Side-chain swaps in a minibinder against a DUF1987 domain

The target was a DUF1987 domain-containing protein from Carboxylicivirga.

Target sequence: MKPLVKEATPKTPYLNFNATNGYFQIAGKSIPENPHNLFDPILEWLDDYTSNPLPETKVDIKLEYFNTSSSVFLLSVLKKLKALYKEGYETNICWYCDKKDDDMIEAGEDYQSIIDIPIKIIEV

Starting binder sequence: RRPLTMKEALDLAEEMIRQAFDGFNVVQEGGIFHVWSKELEIEDDVVELLMRDLKREGIRHRVDVKSARYLTVEVL

Computed backbone of the complex, before any changes:
Amino acid sequence: MKPLVKEATPKTPYLNFNATNGYFQIAGKSIPENPHNLFDPILEWLDDYTSNPLPETKVDIKLEYFNTSSSVFLLSVLKKLKALYKEGYETNICWYCDKKDDDMIEAGEDYQSIIDIPIKIIEV
Amino acid sequence: RRPLTMKEALDLAEEMIRQAFDGFNVVQEGGIFHVWSKELEIEDDVVELLMRDLKREGIRHRVDVKSARYLTVEVL
């Protein structure tokens, strides 16, 4: 699989999804004007990866903030990772947030509760 | 952080609802948002996520899922 790599913009996050080492990163701000242009490629890439995944997958989510459309699409991303976890593959998801940003901490906890698989909240 | 006015709460809630239920019809009547689709079904986890997001923004609300394709969100 080719890696999914996109540079950050003021409205869209940095993406680095690598099937060779099983490391995925989403970082920055997510307030896309067209969320389908941002998220559909991610969801399609994940469908391909999860059809023949590595034994271990590591995901770092380092979002500074995001809007509601991104929130819903991120839920879809996490549901694909939940499917991977449920099939018995090691799936390590880390949610990074500023320790002073109560809203982002709470958002991570909300995803943790809704998805009901291990998500590690890392306050930095 | 100061409380939102009713107008501010309604404006923000509408934006959030339209973003959460992309592709649905949305009409507001008297502080109640009617959200429906002929083709798309409501996902329960999306509803739960929206309710948590609304709460985080300080928007008091009541959600009523009327059918598989229709819900209401009342801003209180």

All structures and all changes in binding described here were computed predictions, and none was checked by experiment.

Mutant 1 swapped R to W at binder position 56, in the second helix. R56 had rested against target D103, E106 and A107 and formed salt bridges with E106 and D110. Predicted affinity decreased, and the starting design remained the incumbent, the best design so far. W56 touched target F66, D103 and M104 and hydrogen-bonded to D103, but the salt bridges were gone, as was one between binder R1 and target D103. A neutral ring was probably a poor substitute for a positive charge on this acidic patch.

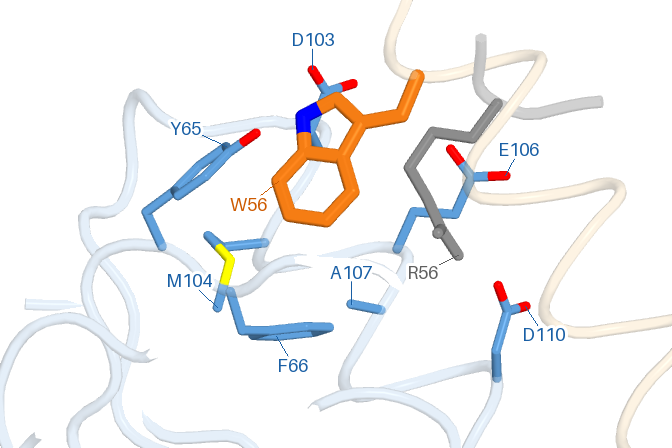
R to W at binder position 56 near target F66, D103, E106 and D110, with the old side chain gray, the new one orange and target residues blue. In every panel, a dashed line is a polar contact in that particular model; the text follows the consensus of the predictions, so the two can differ.

Mutant 2 changed D to A at position 53, also in the second helix, where D53 had hydrogen-bonded to target S71. The modelled interface improved, and this mutant became the incumbent. A53 made no lasting contact with the target. Stripping water from a carboxylate is costly, and the short aspartate may not have been placed well enough for its hydrogen bond to repay that cost.

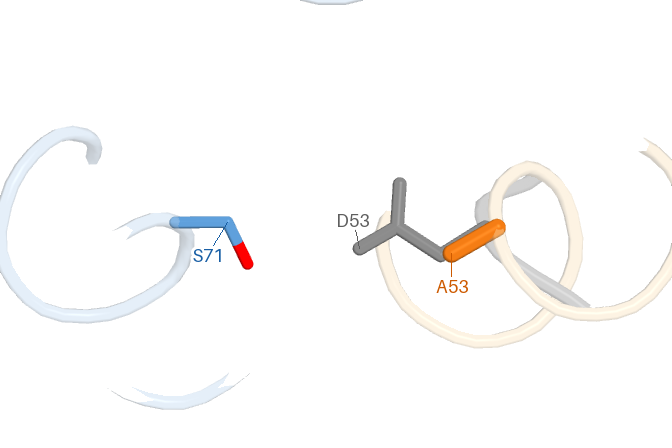
D to A at binder position 53, beside target S71.

Mutant 3 replaced M with T at position 16, in the first helix. M16 had lain against target T68. Predicted affinity was much lower, and the swap was discarded. T16 still touched target T68, although binder R56 lost its salt bridge to target E106. The contacts hardly explained so large a drop, but a short, branched side chain may have filled the space less well than methionine.

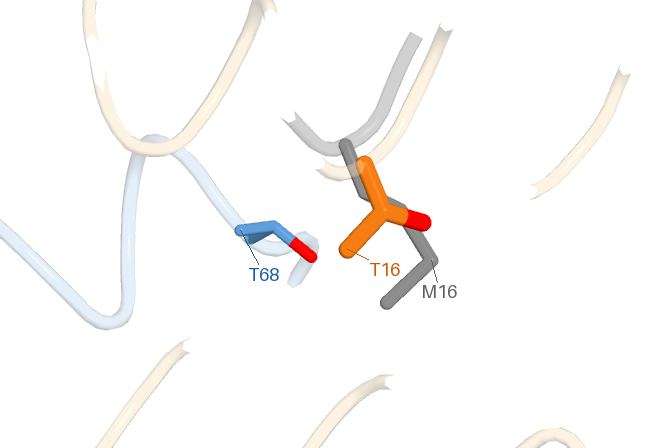
M to T at binder position 16, beside target T68.

Mutant 4 swapped E to R at position 15, a first-helix site with no persistent target contact. Predicted affinity was essentially unchanged, and the incumbent stayed. R15 did not engage the target either, which probably explained why reversing the charge mattered so little.

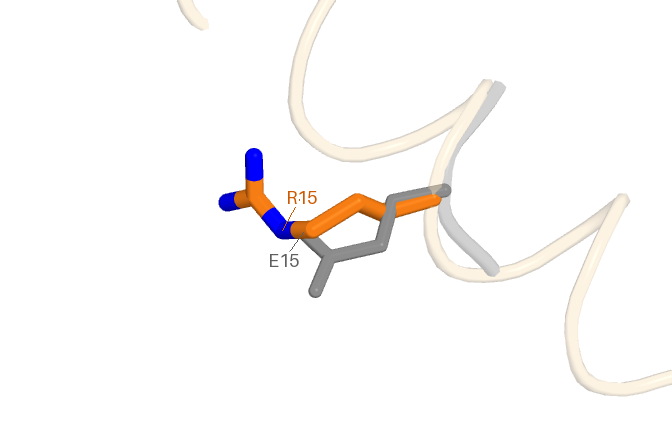
E to R at binder position 15, with no target residue near enough to draw.

Mutant 5 changed D to E at position 45, in the second helix. D45 had touched target L75 and formed a salt bridge with K79. The modelled interaction was about as strong as before, so the swap was not adopted. E45 kept both contacts and also leaned on target K79 and I114. Either acid apparently served the lysine, and the extra reach added little.

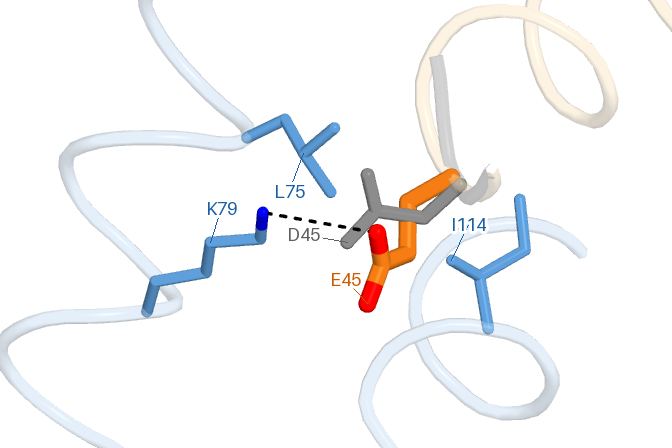
D to E at binder position 45, among target L75, K79 and I114.

Mutant 6 combined M to Y at position 16 with E to D at position 48, in the second helix. M16 had contacted target T68, and E48 target I114. The modelled interface deteriorated sharply, and neither swap was kept. The binder could not be placed reliably on the target, so no new contacts could be read. A rigid ring might have crowded target T68, but the two swaps could not be separated.

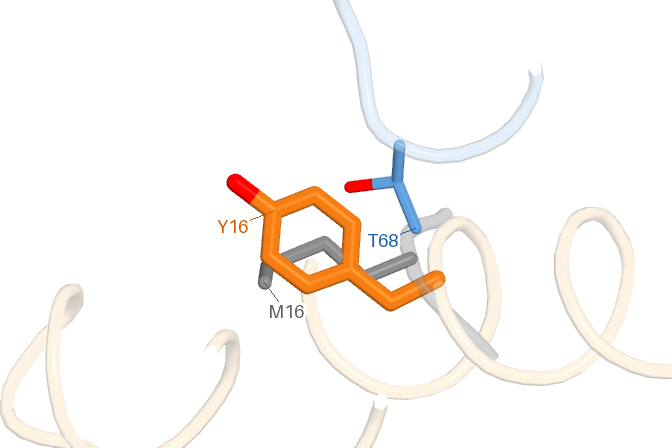
M to Y at binder position 16, one of the paired swaps, with target T68.

Mutant 7 swapped E to R at position 43, a loop residue that had formed a salt bridge with target K79. This was expected to hurt binding and was dropped. R43 put a positive charge close to that lysine, most likely turning attraction into repulsion.

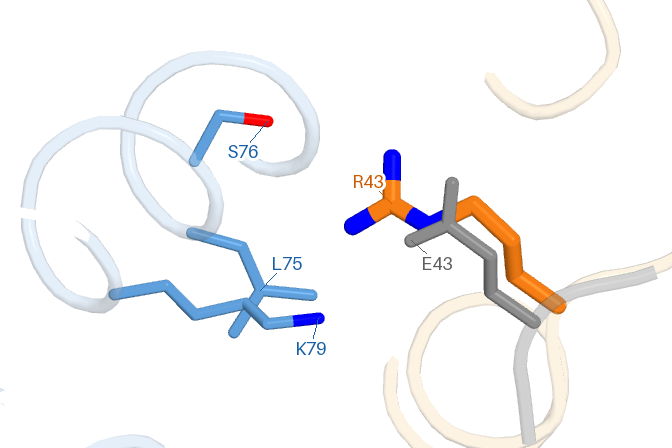
E to R at binder position 43, near target L75, S76 and K79.

Mutant 8 changed A to R at position 20, in the first helix, where the alanine had only grazed target T68 and V72. Predicted affinity fell steeply, and the incumbent stood. No dependable binding arrangement emerged. The light contact of A20 may have reflected a narrow gap, with no room for a long, charged side chain.

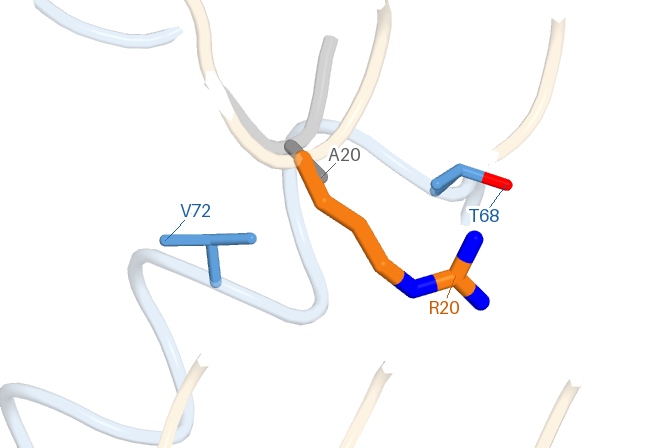
A to R at binder position 20, facing target T68 and V72.

Mutant 9 replaced R with H at position 52, in the second helix. R52 had lain against target D110, forming a salt bridge with it and a hydrogen bond with S113. The modelled interaction got weaker, and R52 was retained. H52 touched and hydrogen-bonded to target D110 but lost the salt bridge and the bond to S113, while binder R56 let go of target E106. Histidine, shorter and mostly neutral, probably suited this acidic surface less well.

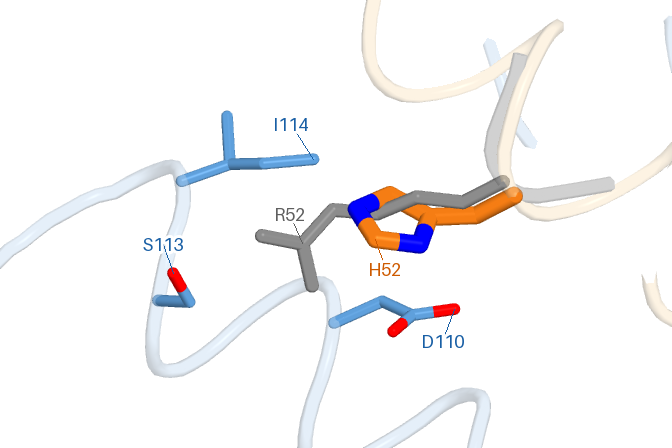
R to H at binder position 52, near target D110, S113 and I114.

Mutant 10 swapped D to N at position 22, a loop residue that had hydrogen-bonded to target H36. Predicted affinity decreased greatly, and the swap was rejected. N22 only brushed the histidine. Because the two side chains are nearly the same size, the result suggested that the carboxylate, a stronger hydrogen-bond acceptor than the amide, was what mattered.

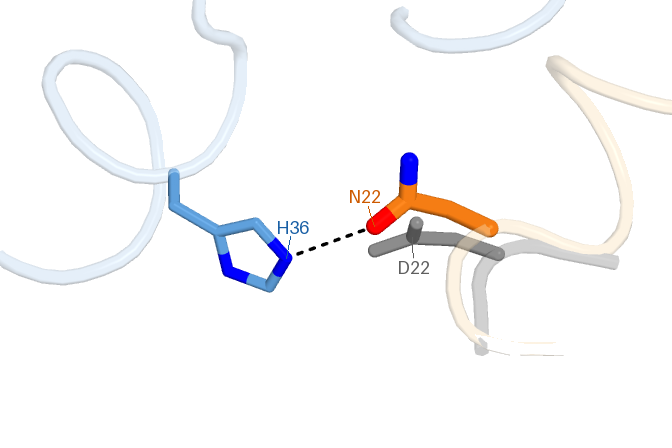
D to N at binder position 22, beside target H36.

Mutant 11 paired D to E at position 22 with L to F at position 50, in the second helix. D22 had held the hydrogen bond to target H36, whereas L50 had no regular target contact. Predicted affinity increased, and both swaps entered the incumbent. E22 kept the hydrogen bond and also nestled against target H36. F50 stayed off the target, and binder L49 lost contact with target V72. The longer acid may have fitted the histidine better, or F50 may have acted within the binder, so neither swap could be credited alone.

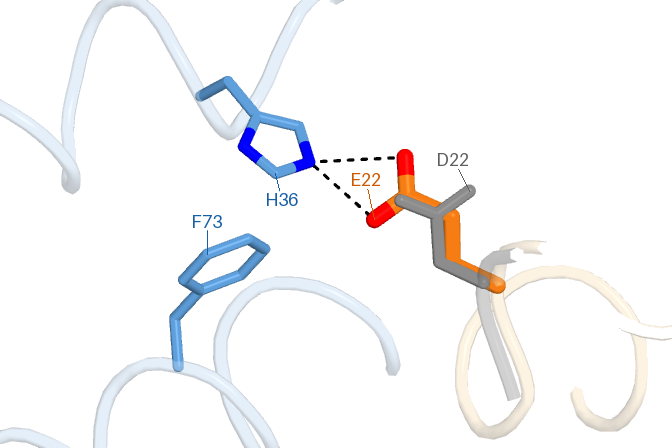
D to E at binder position 22, one of the paired swaps, with target H36 and F73.

Mutant 12 changed A to E at position 53, where the alanine had made no lasting target contact. The modelled interaction got stronger, and this mutant took over as incumbent. E53 hydrogen-bonded to target S71, and contact between binder M16 and target T68 was re-established. The original aspartate had made the same hydrogen bond yet fared worse than alanine, so charge alone was an unlikely explanation. Glutamate's extra length may have let it reach the serine with less strain or less burial of its charge.

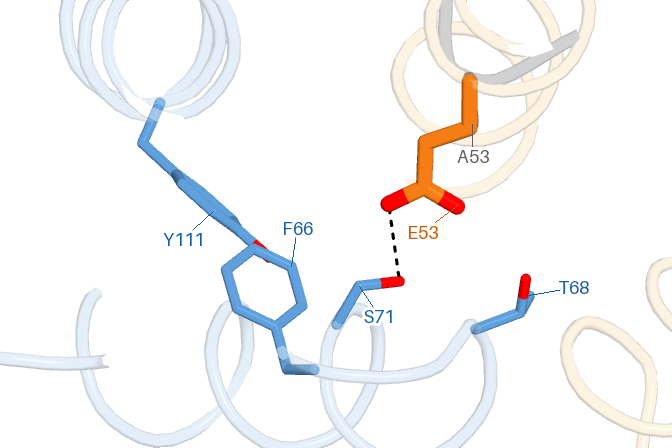
A to E at binder position 53, among target F66, T68, S71 and Y111.

Mutant 13 combined A to V at position 20 with L to W at position 49, in the second helix. A20 had skimmed target T68 and V72, and L49 had sat among target S71, L75, Y111 and I114. Predicted affinity was far lower, and both swaps were discarded. The binder shifted on the target. V20 touched target V72 and made a backbone hydrogen bond to K79, and W49 added target V72 and D110 to the leucine's contacts. Binder Q19 lost its hydrogen bonds to the backbone of target T68 and S69 and moved toward V72 and F73. Added bulk at either site, or both, probably pushed the binder out of register.

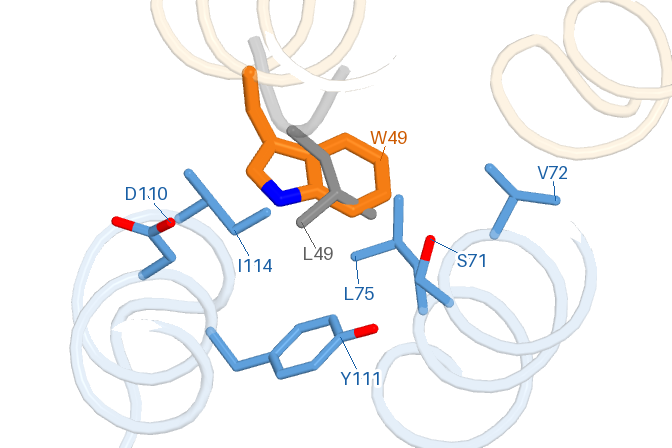
L to W at binder position 49, one of the paired swaps, among target S71, V72, L75, D110, Y111 and I114.

Mutant 14 swapped M to S at position 16, where the methionine had rested on target T68. The modelled interface deteriorated markedly, so M16 stayed. S16 scarcely reached the threonine. Together with the earlier threonine swap, this suggested that a short, polar side chain could not replace methionine's long, nonpolar one.

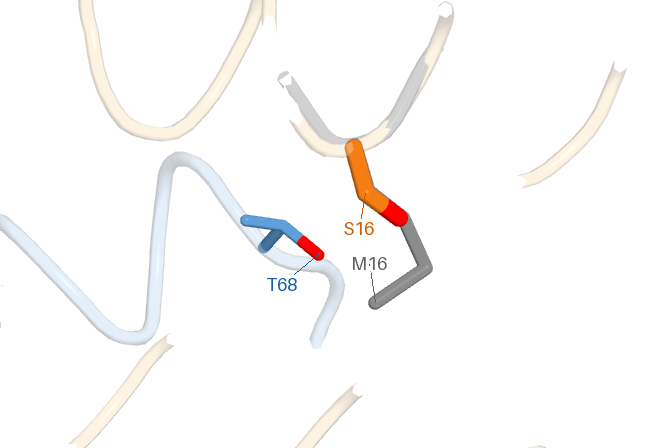
M to S at binder position 16, beside target T68.

Mutant 15 changed R to E at position 1, in the terminal loop, and E back to D at position 22. R1 had formed a salt bridge with target D103, and E22 had both touched and hydrogen-bonded to target H36. The pair was expected to hurt binding and was not carried forward. E1 found no partner, D22 kept only the hydrogen bond, and binder M16 lost contact with target T68. The missing salt bridge and the looser fit at the histidine were both plausible causes, and their shares were unresolved.

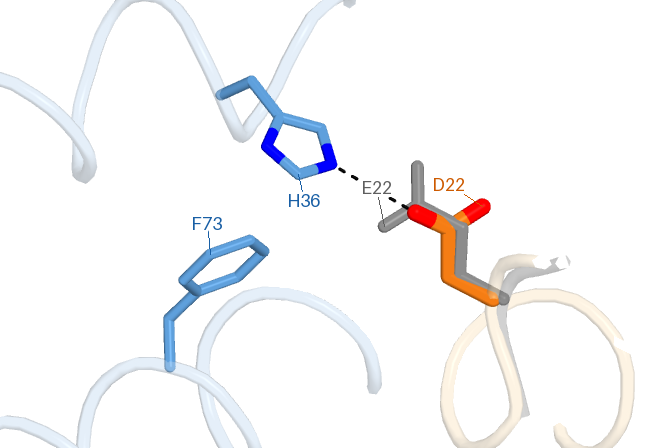
E to D at binder position 22, one of the paired swaps, with target H36 and F73.

Mutant 16 paired A to L at position 20 with D to E at position 45. A20 had lightly touched target T68 and V72, while D45 had contacted target L75 and formed a salt bridge with K79. The modelled interaction became much weaker, leaving the incumbent in place. L20 pressed against target T68 and V72, and E45 kept the old contacts and added target I114. However, binder Q19 lost its hydrogen bond to target T68, and binder R56 lost target D103 and E106. Since the swap at position 45 had made little difference in an earlier background, the leucine was the likelier cause.

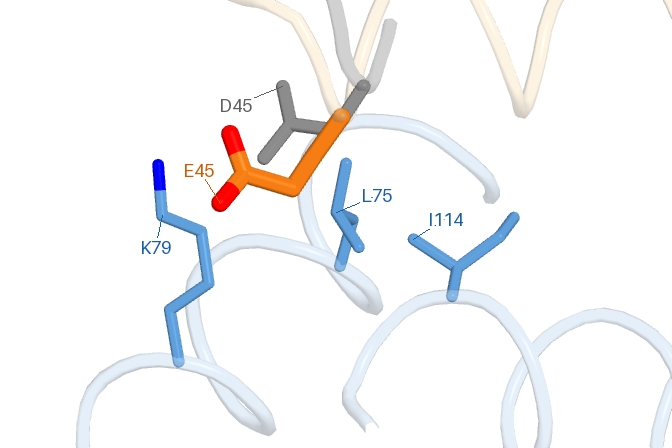
D to E at binder position 45, one of the paired swaps, among target L75, K79 and I114.

Mutant 17 replaced Q with S at position 19, in the first helix. Q19 had lain against target T68 and S69 and hydrogen-bonded to the backbone of both. Predicted affinity was lower, and Q19 was retained. S19 still touched both residues but made neither hydrogen bond, presumably because it was too short to reach the backbone as the glutamine amide had.

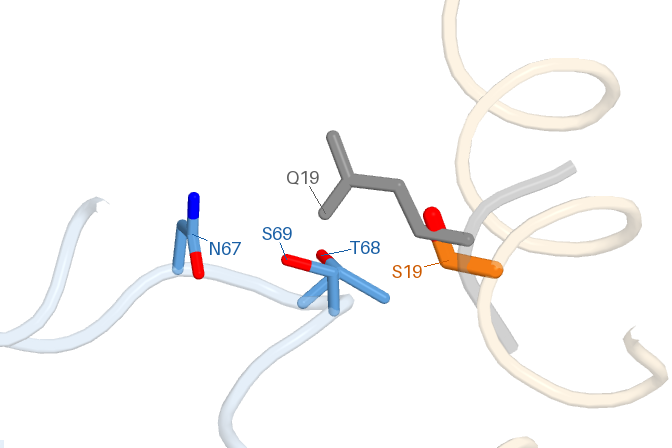
Q to S at binder position 19, near target N67, T68 and S69.

Mutant 18 swapped A to L at position 20 alone, again replacing the alanine that had grazed target T68 and V72. Predicted affinity decreased sharply, and the incumbent was unchanged. L20 made fuller contact with both residues, but binder Q19 again lost its hydrogen bond to target T68, and binder R56 again lost target D103 and E106. The leucine was therefore sufficient for the predicted loss. Every larger residue tried here had fared badly, alone or paired, consistent with extra bulk wedging the two surfaces apart.

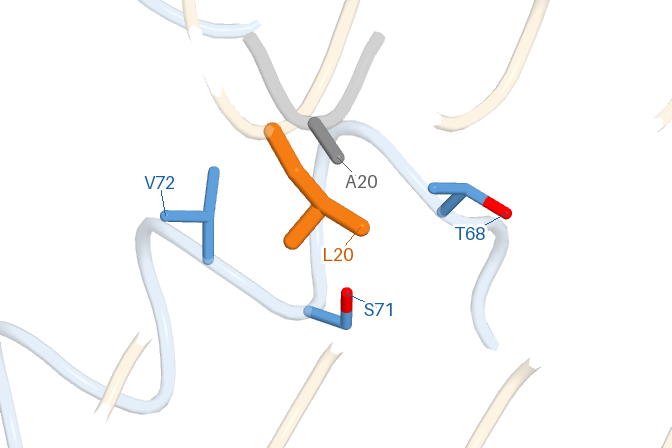
A to L at binder position 20, facing target T68, S71 and V72.

The best design overall was mutant 12, which differed from the start by D to E at position 22, L to F at position 50 and D to E at position 53. Its predicted affinity was much higher than that of the starting design, and its interface was modelled with confidence.

Final binder sequence: RRPLTMKEALDLAEEMIRQAFEGFNVVQEGGIFHVWSKELEIEDDVVELFMRELKREGIRHRVDVKSARYLTVEVL

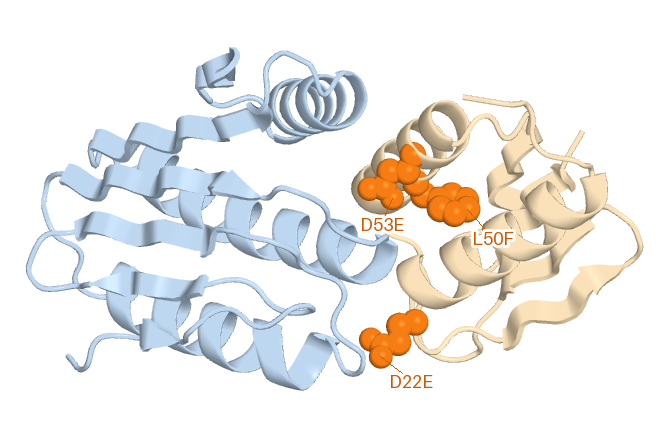
The final complex, with the target pale blue, the binder pale orange and the side chains that differ from the start as orange spheres.

The predictions favored a binder that matched the target's charges. Arginines at binder positions 52 and 56 suited the acidic patch around target E106 and D110, and R1 paired with target D103, although its contribution was never isolated. Target K79 was met by acids at binder positions 43 and 45, with D or E serving equally at 45. Target H36 favored an acid at binder position 22, where the best design had E alongside F50, and target S71 favored E over A or D at position 53.

Around target T68, S69 and V72, the predictions favored M at binder position 16, Q at 19 to reach the target backbone, and the small A at 20. Binder V46 and L49 supplied nonpolar contact with target V72, L75, Y111 and I114, although neither was varied alone. The swaps to avoid were those that added bulk at position 20, shortened the side chain at 16 or 19, removed the charge at 22, 52 or 56, or set a positive charge against target K79. Additional contacts did not raise predicted affinity when they came at the expense of these hydrogen bonds and salt bridges.